The binder, an antibody Fv, covers a patch of strands, loops and adjoining helices on the MarR-type helix-turn-helix domain of YhjP, an uncharacterized Bacillus subtilis protein.

Target sequence: MKLIEHYVALVKTGCAEYGQMNEMTLTEIADCLFCTERNAKLILHKLENSNWIIRESGAGRGRKSKIAFLRRPEELLLQTAKEYTMSGKLKKAKELLQQYQSAFPGLQNEYNMWLSEVFG

Starting binder: VH: EVQLVQSGAEVKKPGESLKISCKGSGYSSSNAIIAWVRQMPGKGLEWMGMIMPVISFIRYSPSFQGQVTISADKSITTAYLQWSSLKASDTAMYYCARIGFGDISYFDYWGQGTLVTVSS VL: DIVMTQTPLSSPVTLGQPASISCRSSQSLLASDGYNRLSWLQQRPGQPPRLLIYKASNRDSGVPDRFSGSGAGTDFTLKISRVEAEDVGVYYCMQDIGGQSTFGGGTKVEIK

Modelled complex:
């Protein structure tokens, strides 16, 4: 899911931290996402629309926005992998877990525990 | 095991101040968003606003902006709803509710309600 | 603000018969994550609200399977397949797009 990659990029790369108020300019967000400021605005709207973030925008260009990241990235990744699995998309679940294995080392174990609970 | 316990019923006169509370247990205050909901006698539910206590992030419904103050004390896992000057039209039942995270439902736990009666 | 319109306002139902409650939103509730941000709440007489359905169609833990939610975008339905005496109360739909919520006006289910 493309949206989750943007979210993880913001929270994992050191641009922002879960569990605190993050004050960021649009330029800083765009740099973190490797995109234009226009695309960063669209991504922030999608994250907010999905309740993955909550924010108060700063006034004017260069002003900092206050952004809280409402989901732990590892929790959201696990949820996405579970959803792929329950939809019969096992290849996508496996690819997602492999993609983030080094960034979130415990993720595969939590997924395997869940599989055992549901299918065991 | 999650519980939200609200302060007791209040009988007040117009112009008096009031602060009611919502004490949570069975979850970490760093992971909680608490919403306040008004129900006027014989009427439906109205979302008043919310707080994420860990970062003191507060959002109000436009209808309640400037009418009430939402706050929290995360050290005792308690959210507050406060009026500086009550009006007879503030007579209502007030609920708090937790916004859940993870695999989860919004407003998954509700307090028992606090009845506020304002009469001359 | 997103306006939530519920119909009917009152639904008197014979015990054991189905009930159907409609909720329409002024804007699409389909979020960018692919989920409809629509919940159904039950408020029994004298009690606080209780979550029944989230994300349009998911039953909360402990909710009987006679309750089902359906719909997408702007049109949503709560169905009770066989109404029981304990189902008497007021049902609300609620949207939570963008960290702000609004409720429908409520539908009273009662036994006739």
């Amino acid at each position: 899911m493309k949206l989750i990659e943007h979210y993880v990029a913001l929270v994992k790369t050191g641009c922002a931290e879960y569990g605190q108020m993050n004050e960021m300019t649009l330029t800083e967000i765009a740099d973190c996402l490797f995109c234009t400021e226009r695309n960063a605005k669209l991504i922030l709207h999608k994250l907010e629309n999905s309740n993955w973030i909550i924010r108060e925008s700063g006034a004017g260009r260069g002003r900092k926005s206050k952004i809280a990241f409402l989901r732990r990235p590892e929790e959201l990744l696990l949820q996405t992998a579970k959803e792929y699995t329950m939809s019969g998309k096992l290849k996508k679940a496996k690819e997602l877990l492999q993609q983030y294995q080094s960034a979130f080392p415990g993720l595969q174990n939590e997924y395997n525990m869940w599989l055992s609970e549901v299918f065991g | 095991e999650v519980q939200l316990v609200q302060s007791g019923a209040e009988v007040k006169k117009p112009g008096e101040s009031l602060k009611i509370s919502c004490k949570g247990s069975g979850y970490s205050s760093s992971n909680a968003i608490i919403a306040w909901v008004r129900q006027m006698p014989g009427k439906g539910l109205e979302w008043m606003g919310m707080i994420m206590p860990v970062i003191s992030f507060i959002r109000y419904s436009p209808s309640f902006q400037g009418q009430v103050t939402i706050s929290a004390d995360k050290s005792i896992t308690t959210a507050y709803l406060q009026w500086s000057s009550l009006k007879a039209s503030d007579t209502a039942m007030y609920y708090c509710a937790r916004i859940g995270f993870g695999d989860i439902s919004y407003f998954d736990y509700w307090g028992q309600g606090t009845l506020v009666t304002v009469s001359s | 603000d997103i306006v939530m319109t519920q119909t009917p306002l009152s639904s008197p139902v014979t015990l054991g018969q189905p009930a159907s409650i409609s909720c329409r939103s002024s804007q699409s509730l389909l979020a960018s994550d692919g989920y409809n941000r629509l919940s159904w709440l039950q408020q029994r007489p004298g009690q606080p609200p209780r979550l029944l359905i989230y994300k349009a169609s998911n039953r909360d833990s402990g909710v009987p399977d006679r309750f089902s939610g359906s719909g997408a975008g702007t049109d949503f339905t709560l169905k009770i397949s066989r109404v029981e005496a304990e189902d008497v109360g007021v049902y609300y739909c609620m949207q939570d797009i963008g960290g702000q919520s609004t409720f429908g006006g409520g539908t009273k289910v009662e036994i006739k």

All structures and outcomes here are computed predictions, untested by experiment. Numbering is sequential along each chain, and contact partners without a chain label belong to the target.

Initially, heavy-chain M52, I55 and F57 cover a surface that includes target M21, I54 and L70, while light-chain loops surround target N49, S50 and N51. Each mutant is made from and compared with the parent, the best design so far, and replaces it only by ranking higher.

Q: What do heavy-chain I55->V and light-chain G98->N do?

A: Predicted binding is unchanged. The shorter valine keeps target Q20 and M21 but loses A68. Light-chain position 98 trades a backbone hydrogen bond with N51 for a side-chain bond to the N49 backbone.

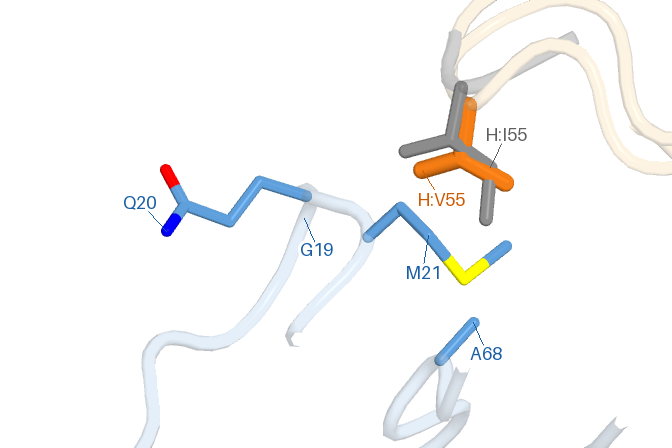
Heavy-chain I55->V near target Q20, M21 and A68, with the old side chain gray, the new one orange and the target blue. These views use one predicted model apiece and draw its polar contacts as dashes; a bond that most other predictions lack is treated as absent in the text.

Q: How do heavy-chain M50->Y and light-chain A31->Y fare?

A: The mutant ranks far lower. The methionine grazed target I54, and the alanine sat against N49 and S50. Tyrosine may be too bulky at either site, but the complex is too uncertain to tell.

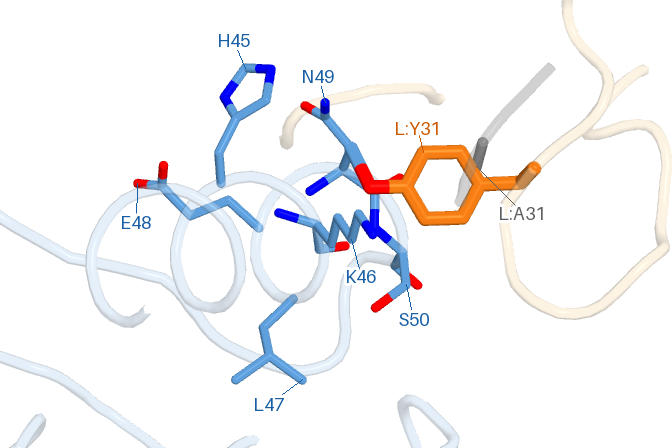
Light-chain A31->Y near target K46, N49 and S50.

Q: What about heavy-chain G102->Q with light-chain A31->N, Y35->R and G99->H?

A: The modelled interface deteriorates severely, leaving no reliable placement. Three small interface residues grow, and the tyrosine hydrogen-bonded to target E83 is gone. No single mutation can be blamed.

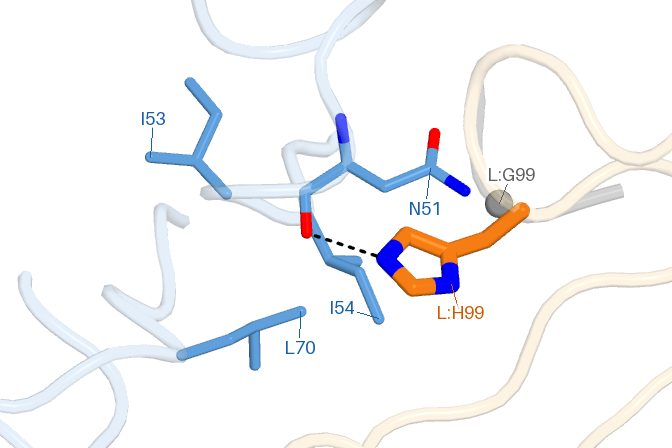
Light-chain G99->H near target N51, I53 and I54.

Q: What follows from heavy-chain F57->R and G102->K?

A: Predicted affinity falls, and the binder docks differently. The phenylalanine lay across target M21, I54, R55 and E56, whereas arginine meets E5, H6 and L33. Heavy-chain position 102 leaves R71 for M24 and E28. Added positive charge may suit the original, arginine-bearing site poorly.

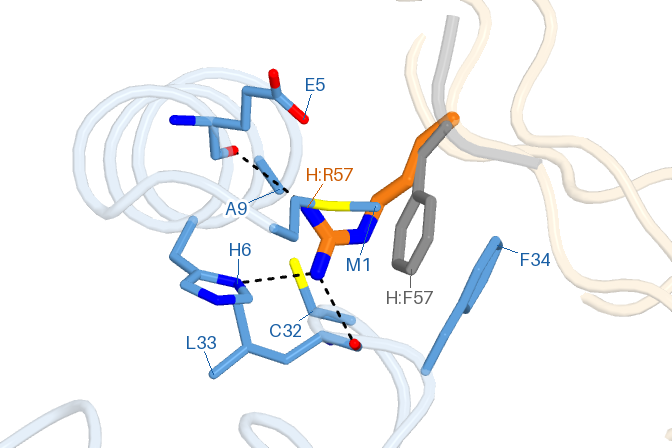
Heavy-chain F57->R near target E5, H6 and L33, with the parent superimposed.

Q: Do heavy-chain F101->E and D103->Y matter?

A: The ranking stays about level. Glutamate gives up the phenylalanine's contact with target L70, while tyrosine, replacing an aspartate that brushed Q79, picks it up. One ring may be standing in for the other.

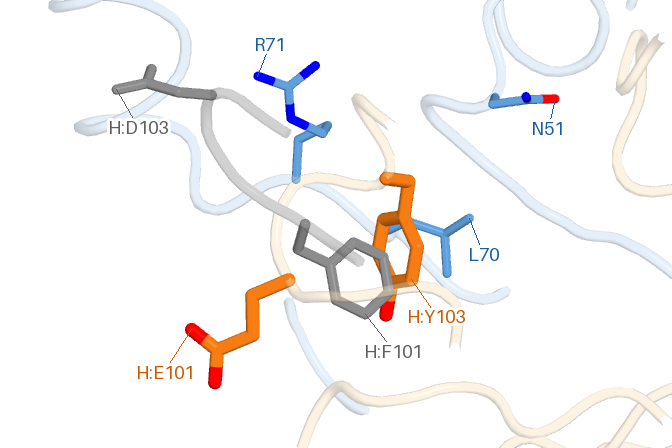
Heavy-chain D103->Y and F101->E near target L70 and R71, with the parent superimposed.

Q: What happens with heavy-chain G102->Y and light-chain G99->S?

A: Predicted binding is reduced. Tyrosine hydrogen-bonds to target Y18 and touches E75, and heavy-chain D103 gains a salt bridge to R71. However, the glycines' backbone bonds to R71 and N51 disappear, which may outweigh those gains.

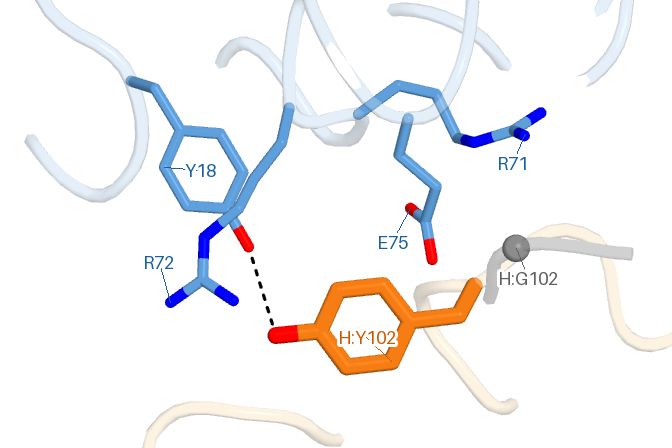
Heavy-chain G102->Y near target Y18, R71 and E75.

Q: What is the effect of heavy-chain M52->W and light-chain R37->N?

A: Predicted affinity holds steady. Tryptophan exchanges the methionine's target L70 contact for G19, Q20 and A68. Asparagine bonds to the backbone of N49, a residue the arginine only skimmed, but light-chain G99 loses its N51 bond. Gains and losses appear to cancel.

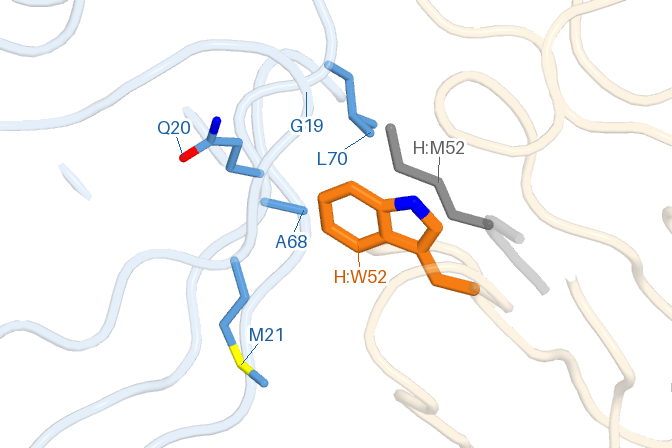
Heavy-chain M52->W near target G19, Q20, A68 and L70.

Q: And heavy-chain V54->Q with light-chain R37->Y?

A: This mutant ranks lower. Two previously marginal positions now hydrogen-bond to the target backbone, at G19 and S50 respectively. The cost may lie elsewhere: light-chain G99 loses its N51 bond, and light-chain K55 approaches the like-charged target R71.

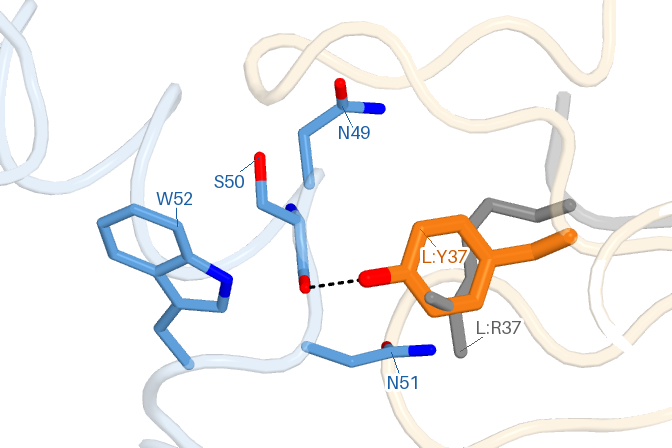
Light-chain R37->Y near target S50 and N51.

Q: Where do heavy-chain F57->I and G102->Y lead?

A: Predicted affinity falls slightly. Isoleucine keeps target I54, R55 and E56 and swaps M21 for K66, while heavy-chain I55 loses Q20. Tyrosine again trades the R71 bond for one to Y18. Retaining hydrophobic cover over the strand may limit the damage.

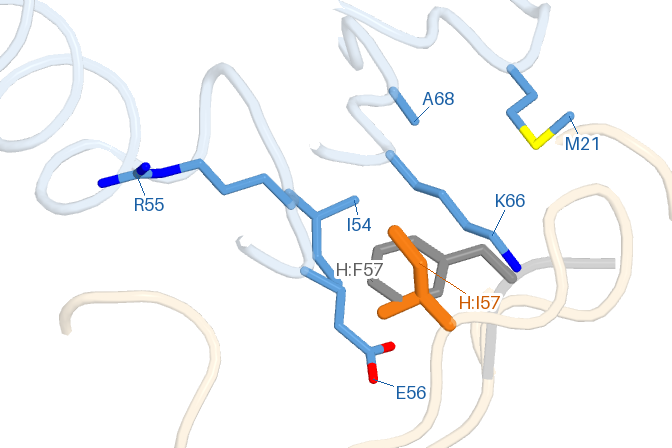
Heavy-chain F57->I near target M21, I54, E56 and K66.

Q: What do light-chain L30->E and S32->Q bring?

A: Predicted binding is greatly reduced, and no dependable complex emerges. The leucine hardly met the target, but the serine rested against K46 and hydrogen-bonded to N49 and S50. Disturbing that compact polar fit is a plausible cause, though the mutations are not separated.

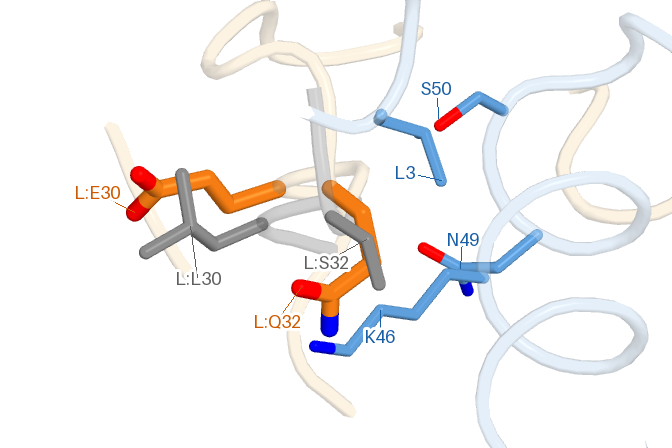
Light-chain S32->Q and L30->E near target K46, N49 and S50.

Q: How does the parent respond to heavy-chain F57->K and light-chain K55->L?

A: The modelled interface deteriorates sharply. Of the ring's four target partners, lysine retains only E56. Heavy-chain M52 also leaves L70, and heavy-chain R59 loses its bond to the R55 backbone. Light-chain position 55 has no stable contact before or after, so the missing ring is the likelier cause.

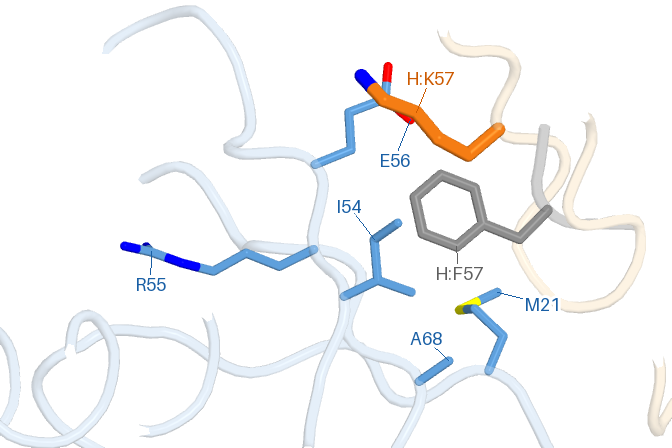
Heavy-chain F57->K near target M21, I54 and E56.

Q: What about heavy-chain F101->E and G102->D?

A: The mutant ranks slightly higher and becomes the parent. Glutamate loses most of the contact with target L70, while aspartate replaces the glycine's backbone bond to R71 with a salt bridge to R72. Negative charge plausibly complements these adjacent arginines.

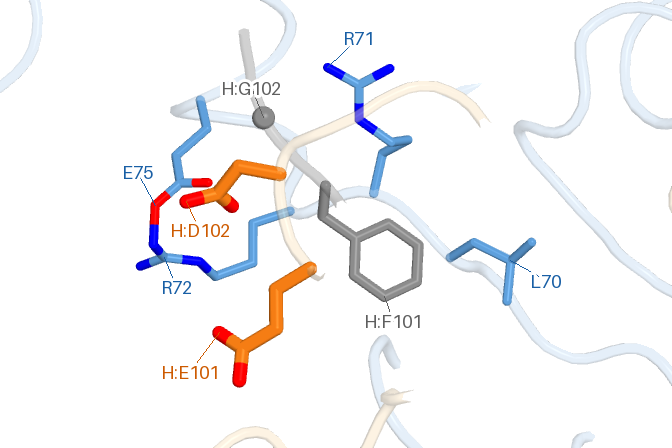
Heavy-chain G102->D and F101->E near target L70, R71 and R72.

Q: How do light-chain G98->N and G99->N fare?

A: Predicted binding is improved, and both mutations carry forward. Each position keeps its backbone bond to target N51. Light-chain N98 adds a hydrogen bond to the N49 backbone, while light-chain N99 bonds to the I53 backbone and nestles against N51 and I54. The short amides seem to add contacts without displacing the loop.

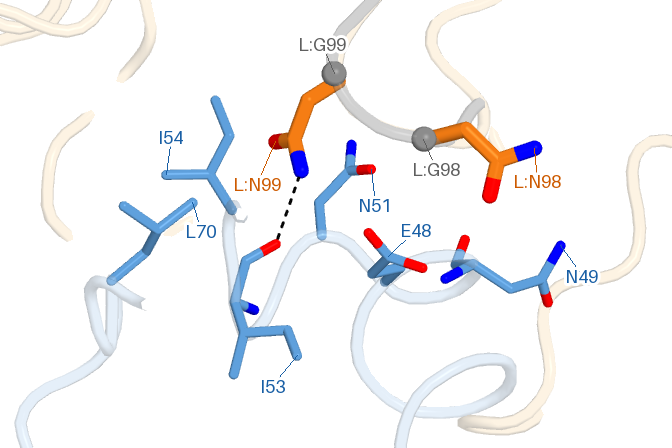
Light-chain G98->N and G99->N near target N49, N51 and I53.

Q: What follows from heavy-chain G100->D, E101->P and D102->E with light-chain I97->M?

A: Predicted affinity rises, and all four enter the parent. Proline restores packing against target L70. Heavy-chain D102 had only glancing contacts by this stage, whereas the longer glutamate forms a salt bridge with R71, bonds to the R72 backbone and touches E75. The other two mutations make little or no contact, so proline and glutamate are likely contributors, though neither is tested alone.

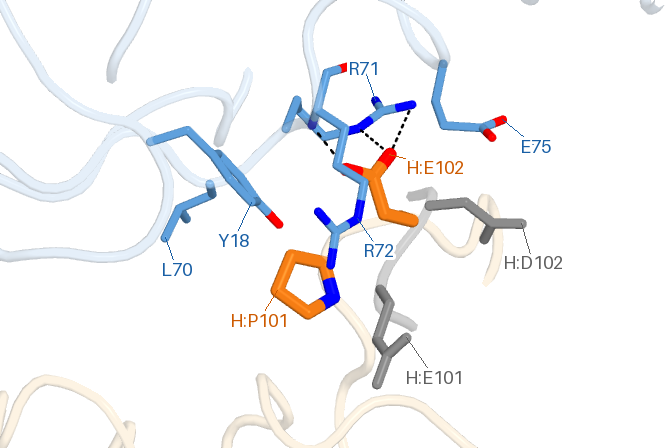
Heavy-chain D102->E and E101->P near target L70, R71, R72 and E75.

Q: What happens with heavy-chain F57->K and light-chain D33->Q?

A: The result ranks far lower. Glutamine stays against target S50 and W52, much as aspartate did. Lysine gains a salt bridge to E56 but abandons M21 and I54, and the heavy chain loses its L70 packing and R71 salt bridge. A charge pair apparently cannot replace the ring's broad contact.

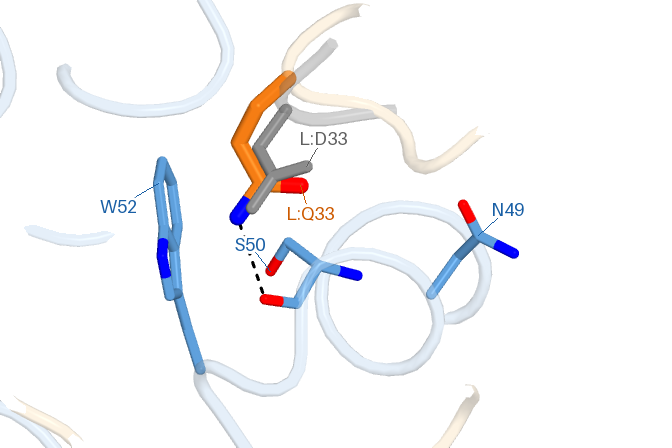
Light-chain D33->Q near target S50 and W52.

Q: What do heavy-chain I55->V and light-chain D60->F do?

A: They leave predicted binding essentially unchanged. Valine touches target M21 and A68 as well as the isoleucine's partner Q20, and light-chain A31 loses S50. Neither residue at light-chain position 60 makes a lasting contact.

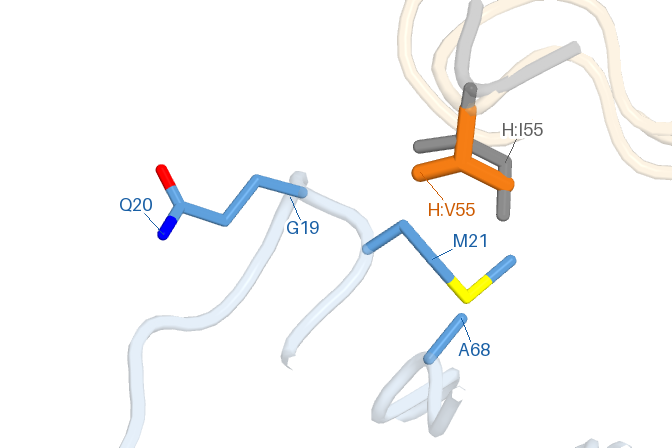
Heavy-chain I55->V near target Q20, M21 and A68.

Q: What is the effect of heavy-chain M50->L and R59->K with light-chain D96->L and N99->Q?

A: Predicted affinity falls steeply. Both heavy-chain positions lose faint contacts around target I54. Both light-chain positions keep their backbone bonds to N51, but glutamine's side chain bonds to N51 instead of the I53 backbone. Heavy-chain packing against E56, L70 and R71 is also lost. The contacts do not single out a cause.

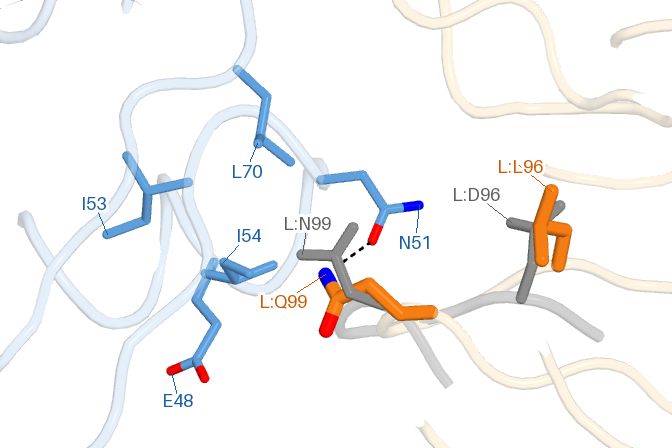
Light-chain N99->Q and D96->L near target N51, I53 and I54.

The best design overall carries heavy-chain G100->D, F101->P and G102->E with light-chain I97->M, G98->N and G99->N. It ranks far higher than the start, and its interface is predicted with confidence.

Final binder: VH: EVQLVQSGAEVKKPGESLKISCKGSGYSSSNAIIAWVRQMPGKGLEWMGMIMPVISFIRYSPSFQGQVTISADKSITTAYLQWSSLKASDTAMYYCARIDPEDISYFDYWGQGTLVTVSS VL: DIVMTQTPLSSPVTLGQPASISCRSSQSLLASDGYNRLSWLQQRPGQPPRLLIYKASNRDSGVPDRFSGSGAGTDFTLKISRVEAEDVGVYYCMQDMNNQSTFGGGTKVEIK

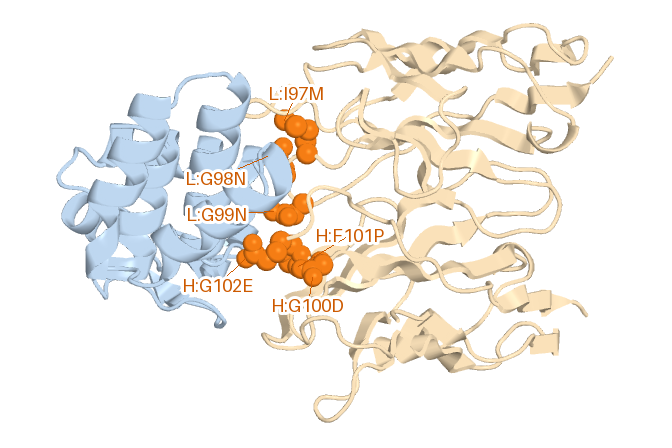
The final complex, with the target pale blue, the binder pale orange and side chains that differ from the start as orange spheres.

On the heavy chain, the predictions favor phenylalanine at position 57 over target M21 and I54, nonpolar contact with target L70 from positions 52 and 101, and an acidic residue at 102 facing target R71 and R72. Heavy-chain position 55 tolerates isoleucine or valine.

On the light chain, they favor small residues at 31 and 32 beside target N49 and S50, the retained tyrosine at 35 facing target E83, and paired asparagines at 98 and 99 that reach the target backbone while preserving the bonds to N51.

Because mutations always came in groups, these preferences are inferences. With that caution, the predictions argue against positive charge at heavy-chain 57 or 102, tyrosine at heavy-chain 102, larger side chains at light-chain 31 and 32, and new contacts that cost the backbone bonds to target N51.